Building a minibinder against a GrpB family protein, one trial at a time

The target is a GrpB family protein from the Microgenomates group, and the sequence used here may be only one domain of it. The binder is a minibinder of 81 residues.

Target sequence: MKLKDKYIFRPYNPRFPQLFETEKIRLQKTLGNKVEIEHIGSTAVPGLGGKGVIDISLALPKNEWEATSTKLSALGYKYRPKDPEREDQRLFFMANLPDQELGTRLYHIHLTYPDSPELKKELTFRNYLRTHPQAVDEYAQIKMQAAKEAQKYTTKNEMRDIYGKIKETFIRNILNSANLTSSPSPTAPDYN

Starting binder sequence: MSEKAEEMYEIMVAYFMLDYIDEDDELLFNLTNEELEESFKGFLEFYGKGLTEEEKEEVIKNLKKNFYDLKKEYKELIKKR

Backbone model:
Amino acid sequence: MKLKDKYIFRPYNPRFPQLFETEKIRLQKTLGNKVEIEHIGSTAVPGLGGKGVIDISLALPKNEWEATSTKLSALGYKYRPKDPEREDQRLFFMANLPDQELGTRLYHIHLTYPDSPELKKELTFRNYLRTHPQAVDEYAQIKMQAAKEAQKYTTKNEMRDIYGKIKETFIRNILNSANLTSSPSPTAPDYN
Amino acid sequence: MSEKAEEMYEIMVAYFMLDYIDEDDELLFNLTNEELEESFKGFLEFYGKGLTEEEKEEVIKNLKKNFYDLKKEYKELIKKR
């Protein structure tokens, strides 16, 4: 059995919305219709390139998380303790599911609670990029410019700091333009 | 390489090194050499519109050499620990 836990940088694929919708239906069959299910990450924004991972946010009350985790396991999702200190805010799951183009494709589930501030920020950033194609192009150019600027530095820590700061400034400006209180995420969004 | 190709090569070296460092060194070493090449091609398809196909091929050739050597070096390093 071939398992592909790896992901590869690819341009935006117009099939990403269909891949998400197919998985959303499968999740709804098991979790019911009360769960809030959102397509997030780079595959949720037309015109963004990335690693082709389908990132999905699930929002349910915290008292339902244990039962939900069991149901997700039955669907092929494996729990991954990424941030033990933040597990009261989000649980993380990964599945390598069949894919017509790649053989298998990595899906991420971010299980959180309704009205999570971090989910609101992610959706605001996604929605802004979805409705502002010039901002998508600008973000792509900002990433390339940040990489070029980082090359002026000799250590990986310096390069990482400069690259991260330029990206964070752009993301903060987007969140401010959408009238949301900006708080930079400790991890860069998967909008690489 | 032409000036445009050399600039793109340098951008891609920085971009992929920063991406892999920020996420997990394991990602870089979990991709096969063929999968790495596919990632370079995908990046150039999206970001490399100003380059000819010949220039893209030259950029990929140099990237393969850079990153394949890096993978070998890392694997030898972990064997010594």

The site on the target is built from several separate stretches of its chain. Near the start lie L3, K4, K6, Y7, I8, F9, R10 and P11, followed by a glycine-rich loop from G47 to K51. A helix contributes A140, K143, M144, A147, K148 and Q151, and a later stretch adds K156, M159, R160, Y163 and K167. The surface is therefore mixed: greasy and aromatic patches sit among many positively charged side chains. Nothing here was measured: the structures and the outcomes alike came from a model that judged the interface by computation. For the starting binder, the model could not settle on how it sat against the target.

1. Introduced into this binder, L27M/N30H was a predicted setback for binding. Both mutations sit on the binder's helix 2. L27M exchanged one nonpolar side chain for another, more flexible one, while N30H replaced a small polar side chain with a larger ring. The model placed neither the old nor the new side chains reliably against the target, so the contacts cannot explain the loss. The starting sequence remained the parent sequence.

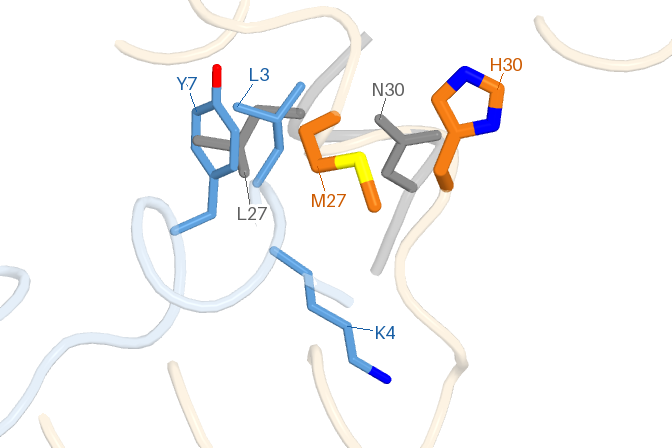
Close-up of the binder mutations L27M and N30H, with the old binder laid onto the new pose; old side chains are gray, new ones orange, and target residues L3, K4 and Y7 blue. Throughout, dashed lines are the polar contacts of just the one model drawn; a bond that most other predictions lack is treated as absent in the text.

2. What Y15F/E35L did, basically, was boost predicted binding. Y15F is on helix 1 of the binder and E35L on helix 3. The parent had no reliable contacts to compare, but in the new design the binder's F15 lay against the target's F9, and its L35 rested on the target's L3 and I8. A likely reason is that leucine, being nonpolar, suits L3 and I8 better than a charged glutamate does. The two mutations came together, so neither can take the credit alone. This design became the parent sequence.

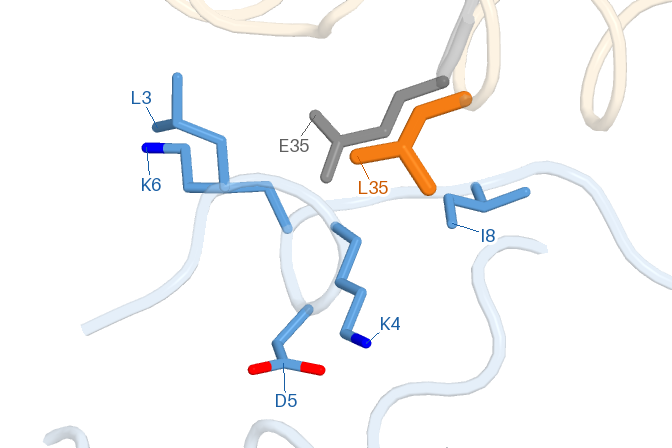
Close-up of the binder mutation E35L beside target residues L3, K4, D5, K6 and I8.

3. The binder with L27D/K64I fell far short of the parent sequence in predicted binding. In the parent, the binder's L27, on helix 2, packed against the target's K6 and Y7, whereas K64, on helix 4, had no lasting contact with the target. With both mutations in place, the model no longer found a dependable arrangement. Aspartate could in principle attract the positively charged K6, so the loss is not easily read from charge, and the pair does not show which mutation did the harm. The parent sequence stayed as it was.

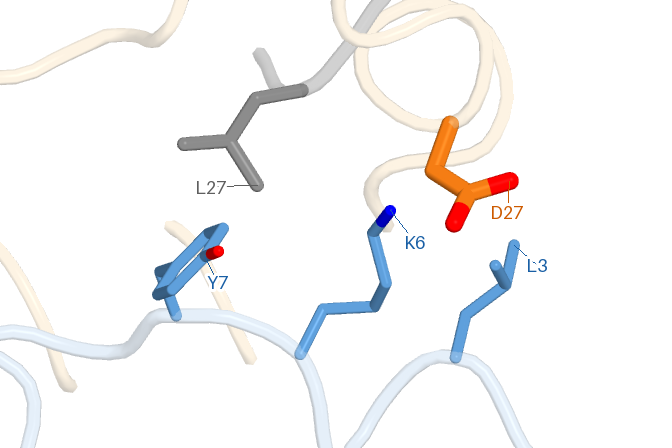
Close-up of the binder mutation L27D, with the variant laid onto the earlier design's pose, beside target residues L3, K6 and Y7.

4. Entry note: the L27D/F46Y/D69E variant of this binder was predicted to bind the target less tightly than the parent sequence. L27D returned here with two new partners. The parent's F46, on helix 3 of the binder, lay against the target's F9, G47, L48, G49 and A140. D69, on helix 4, had no steady contact, and D69E kept its negative charge. F46Y kept the aromatic ring and added a hydroxyl group. The variant's pose was again too uncertain to show what became of these contacts, so the loss goes unexplained, and the parent was kept.

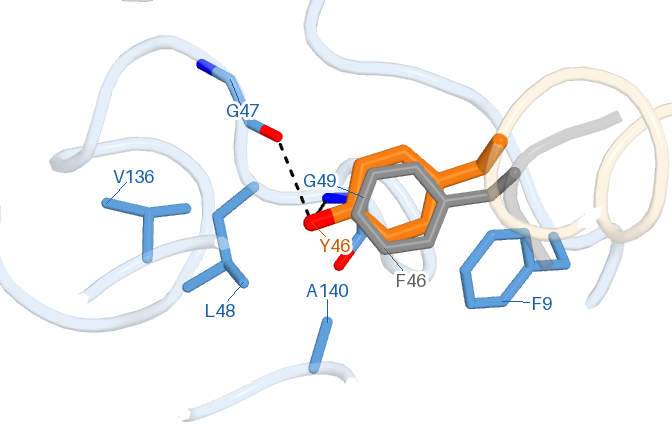
Close-up of the binder mutation F46Y beside target residues F9, G47, L48, G49, V136 and A140.

5. M8F/D19E in the binder: likely a better binder than the parent sequence. Both positions are on helix 1. At position 8, methionine and phenylalanine alike packed against the target's M144. At position 19, the old aspartate hydrogen-bonded to the target's Y163 and touched N192. The new glutamate kept those contacts, added a hydrogen bond to N192 and formed a salt bridge with K167, while the binder's backbone at that position hydrogen-bonded to K51. One drawback was that E19 sat close to the target's D190, which has the same charge. Glutamate's extra length probably helped it pair with K167, though M8F may have contributed too. This design became the new parent sequence.

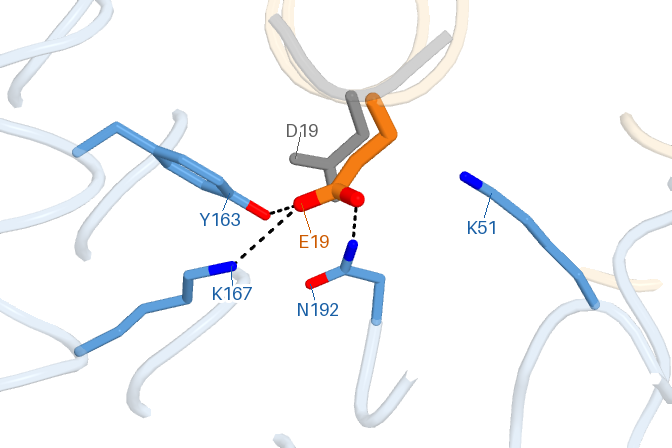
Close-up of the binder mutation D19E beside target residues K51, Y163, K167 and N192.

6. Introduced into this binder, I21G/F46Y was a predicted setback for binding. I21 lies in the loop after helix 1, and both it and its glycine replacement made only slight contact with the target's K156. At position 46, tyrosine gave up the contact with P11, kept F9, L48, G49 and A140, and used its side chain to hydrogen-bond to the backbone of G47 and G49. Elsewhere, the binder's D25 gained a salt bridge with K6, while Y20 lost a hydrogen bond to the backbone of F9. These changes do not account for the result. Glycine may have made the loop too flexible, but that is only a guess. The parent stayed in place.

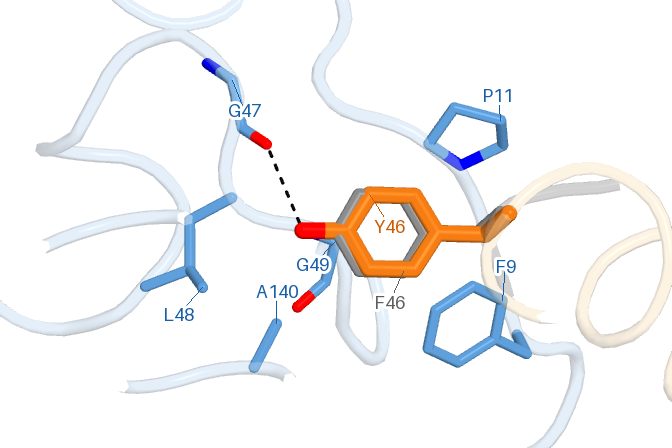
Close-up of the binder mutation F46Y beside target residues F9, P11, G47, L48, G49 and A140.

7. What L28F/F46Y did, basically, was reduce predicted binding by a large margin. The binder's position 28, on helix 2, had no lasting contact with the target before or after the change. Y46 behaved as it had in the previous design, losing P11 but hydrogen-bonding to the backbone of G47 and G49. The binder's D24 even gained a salt bridge with K6, and L27 came to rest on L3. The listed contacts thus give no reason for so large a drop. The parent sequence was retained.

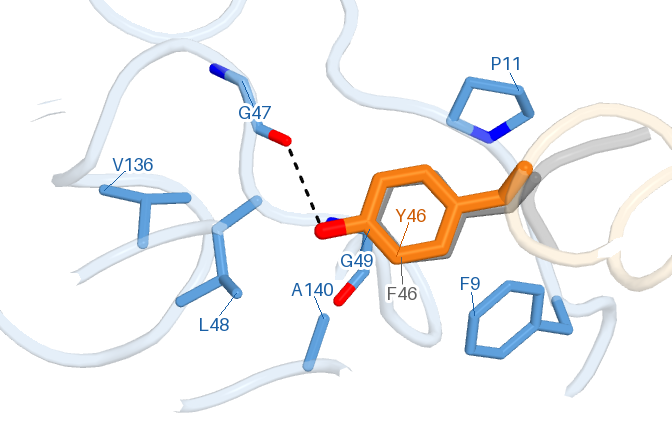
Close-up of the binder mutation F46Y beside target residues F9, P11, G47, L48, G49, V136 and A140.

8. The binder with E7D/L31Y fell far below the parent sequence in predicted binding. In the parent, E7 on the binder's helix 1 formed a salt bridge with the target's K148, and L31, in a loop, only grazed Y7. After the change, neither residue could be placed with confidence. Aspartate carries the same charge as glutamate but is shorter, so it may have reached K148 less well. The bulkier Y31 could equally be to blame. The parent went forward unchanged.

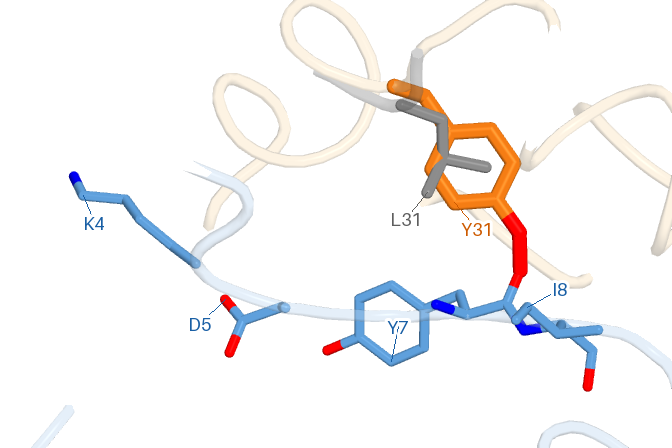
Close-up of the binder mutation L31Y beside target residues K4, D5, Y7 and I8.

9. Entry note: the F15Y/E19I variant of this binder was predicted to bind the target much less tightly than the parent sequence. Both mutations are on helix 1. F15 had been lying against the target's F9, and E19 had held its salt bridge with K167 and its hydrogen bonds to Y163 and N192. The variant gave no dependable pose. Isoleucine has no charge to offer K167, which probably cost binding, but F15Y changed at the same time and its share is unknown. The parent sequence was kept.

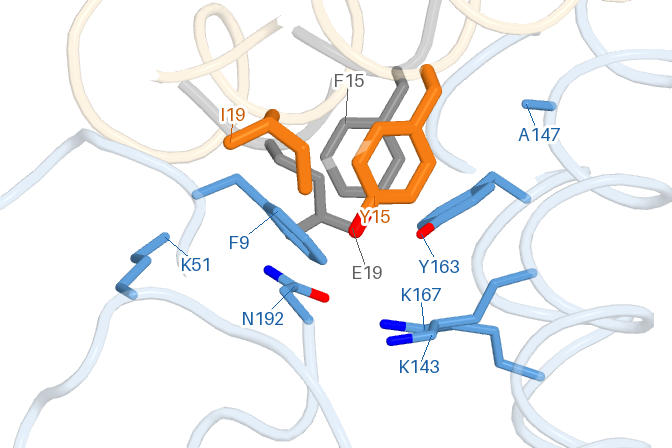
Close-up of the binder mutations F15Y and E19I beside target residues F9, K51, K143, A147, Y163, K167 and N192.

10. L27M/F46Q in the binder: likely a poorer binder than the parent sequence. On helix 2, M27 touched the target's Y7 just as L27 had. On helix 3, the change was greater: Q46 kept P11 and G49 but lost F9, L48 and A140, while its side chain hydrogen-bonded to the backbone of Y12 and G47. The binder's E7 also lost its salt bridge with K148. Glutamine has no aromatic ring, so its new hydrogen bonds probably did not make up for the lost packing. The parent stayed the same.

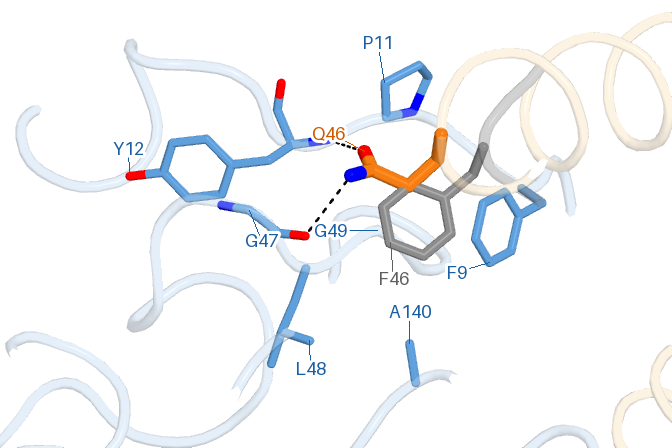
Close-up of the binder mutation F46Q beside target residues F9, P11, Y12, G47, L48, G49 and A140.

11. Introduced into this binder, Y20F/F46Y was a neutral change for predicted binding. The parent's Y20, on helix 1, used its side chain to hydrogen-bond to the backbone of the target's F9. F20 lost that bond, but it packed against Y7 and still touched K51. Y46 kept every packing contact of F46 and added hydrogen bonds to the backbone of G47 and G49. The hydroxyl lost at one position and gained at the other may have roughly balanced out. Because the design was no better, the parent sequence was not replaced.

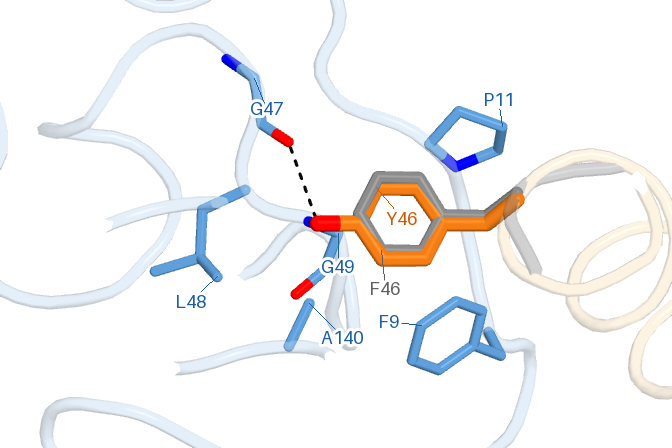
Close-up of the binder mutation F46Y beside target residues F9, P11, G47, L48, G49 and A140.

12. What I11E/G42M did, basically, was reduce predicted binding, and by a wide margin. I11, on the binder's helix 1, had packed against the target's M144 and K148. G42, on helix 3, sat at the edge of F9 and P11 with only slight contact. The new pose could not be trusted at either position. A charged glutamate is probably a poor partner for the nonpolar M144, even with K148 nearby, but the much larger side chain at position 42 may also have mattered. The parent was retained.

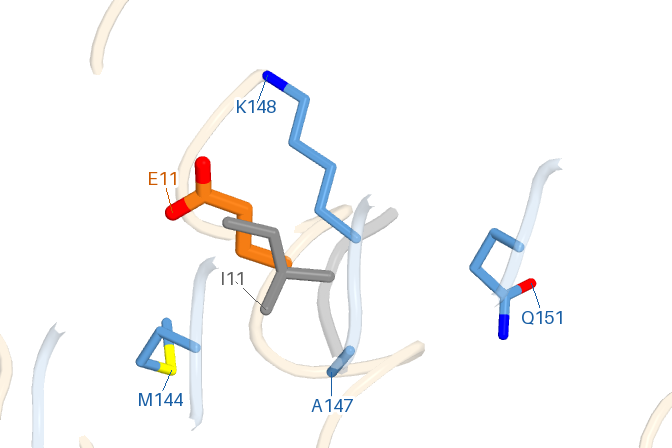
Close-up of the binder mutation I11E beside target residues M144, A147, K148 and Q151.

13. The binder with E26K/F43M/F46L was predicted to do far worse than the parent sequence. E26, on helix 2, had no steady contact with the target. The two phenylalanines on helix 3 did: F43 lay against F9, and F46 covered F9, P11, G47, L48, G49 and A140. Methionine and leucine are nonpolar but not aromatic, so losing both rings is a plausible cause. The reversed charge at position 26 cannot be ruled out, since the model gave no firm pose. The parent sequence carried on.

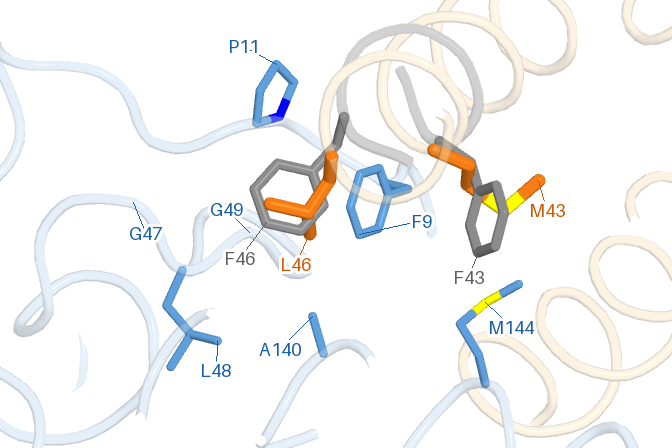
Close-up of the binder mutations F43M and F46L beside target residues F9, P11, G47, L48, G49, A140 and M144.

14. Entry note: the F8L/A14F/L35Q variant of this binder was predicted to bind the target far less tightly than the parent sequence. In the parent, F8 packed against the target's M144, the small A14 fitted against A147 and Q151, and L35 sat on I8. None of the replacements could be placed reliably. L35Q put a polar side chain where a nonpolar one had met I8, which may have hurt, but A14F also added a great deal of bulk. With three mutations made together, the cause stays open. The parent did not change.

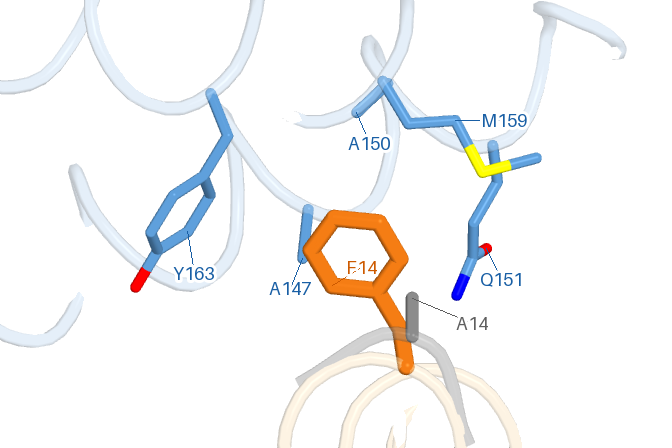
Close-up of the binder mutation A14F beside target residues A147, A150, Q151, M159 and Y163.

15. A14T/L27D/F46Y in the binder: likely a far better binder than the parent sequence. On helix 1, T14 kept A14's contacts with the target's A147 and Q151. On helix 2, D27 still touched Y7 and now also hydrogen-bonded to it and formed a salt bridge with K6. On helix 3, Y46 kept all of F46's packing and hydrogen-bonded to the backbone of G47 and G49. The binder's F15 also gained contacts with K143 and Y163, though F8 lost M144 and Y20 lost its hydrogen bond to the backbone of F9. The new salt bridge and hydrogen bonds probably helped, but L27D and F46Y had each appeared in weaker designs, so the benefit seems to depend on the combination. This design replaced the parent sequence.

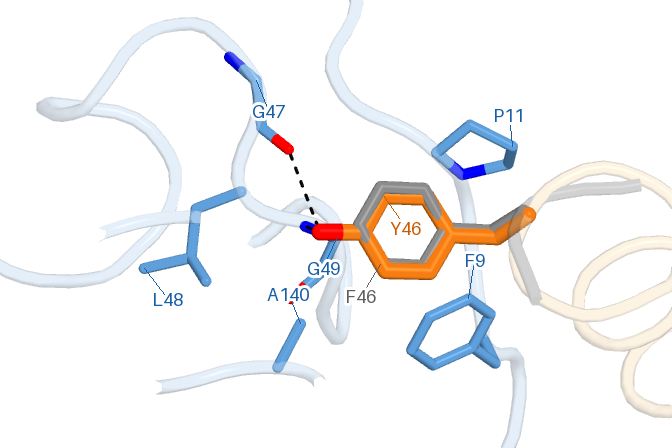
Close-up of the binder mutation F46Y beside target residues F9, P11, G47, L48, G49 and A140.

The last design described was also the best overall, with predicted binding far better than the starting binder's and an interface the model placed with confidence.

Final binder sequence: MSEKAEEFYEIMVTFFMLEYIDEDDEDLFNLTNELLEESFKGFLEYYGKGLTEEEKEEVIKNLKKNFYDLKKEYKELIKKR

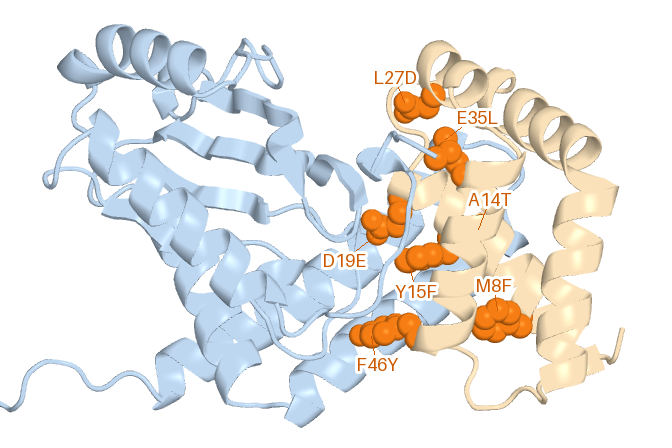
The whole final complex, with the target in pale blue, the binder in pale orange, and the side chains that differ from the start shown as orange spheres.

What this target seems to want, as far as the predictions go, is a binder that is greasy in the right places and negatively charged in others. On helix 1, they favor phenylalanine at position 15, against F9, K143, M144, A147 and Y163, and glutamate at position 19, paired with K167. Nearby, E7 pairs with K148. Position 14 faces A147 and Q151 and was modelled well with a small side chain, either alanine or threonine.

On helix 3, position 35 favors a nonpolar leucine against L3, K4, Y7 and I8, and F43 provides a ring against F9. Position 46 favors an aromatic side chain over the patch formed by F9, P11, G47, L48, G49 and A140. Tyrosine there can add hydrogen bonds to the glycine loop, yet it appeared in weaker, equal and stronger designs, so it is no guarantee. On helix 2, aspartate at position 27 can pair with K6, but it too did well only in the final combination.

The predictions advise against giving up the acid at position 19, the rings at positions 43 and 46, or the nonpolar side chain at position 35. They also give reason for caution about placing a charge at position 11 or a large ring at position 14. Nearly all of these lessons come from mutations made together, so each is best treated as a lead to test one change at a time.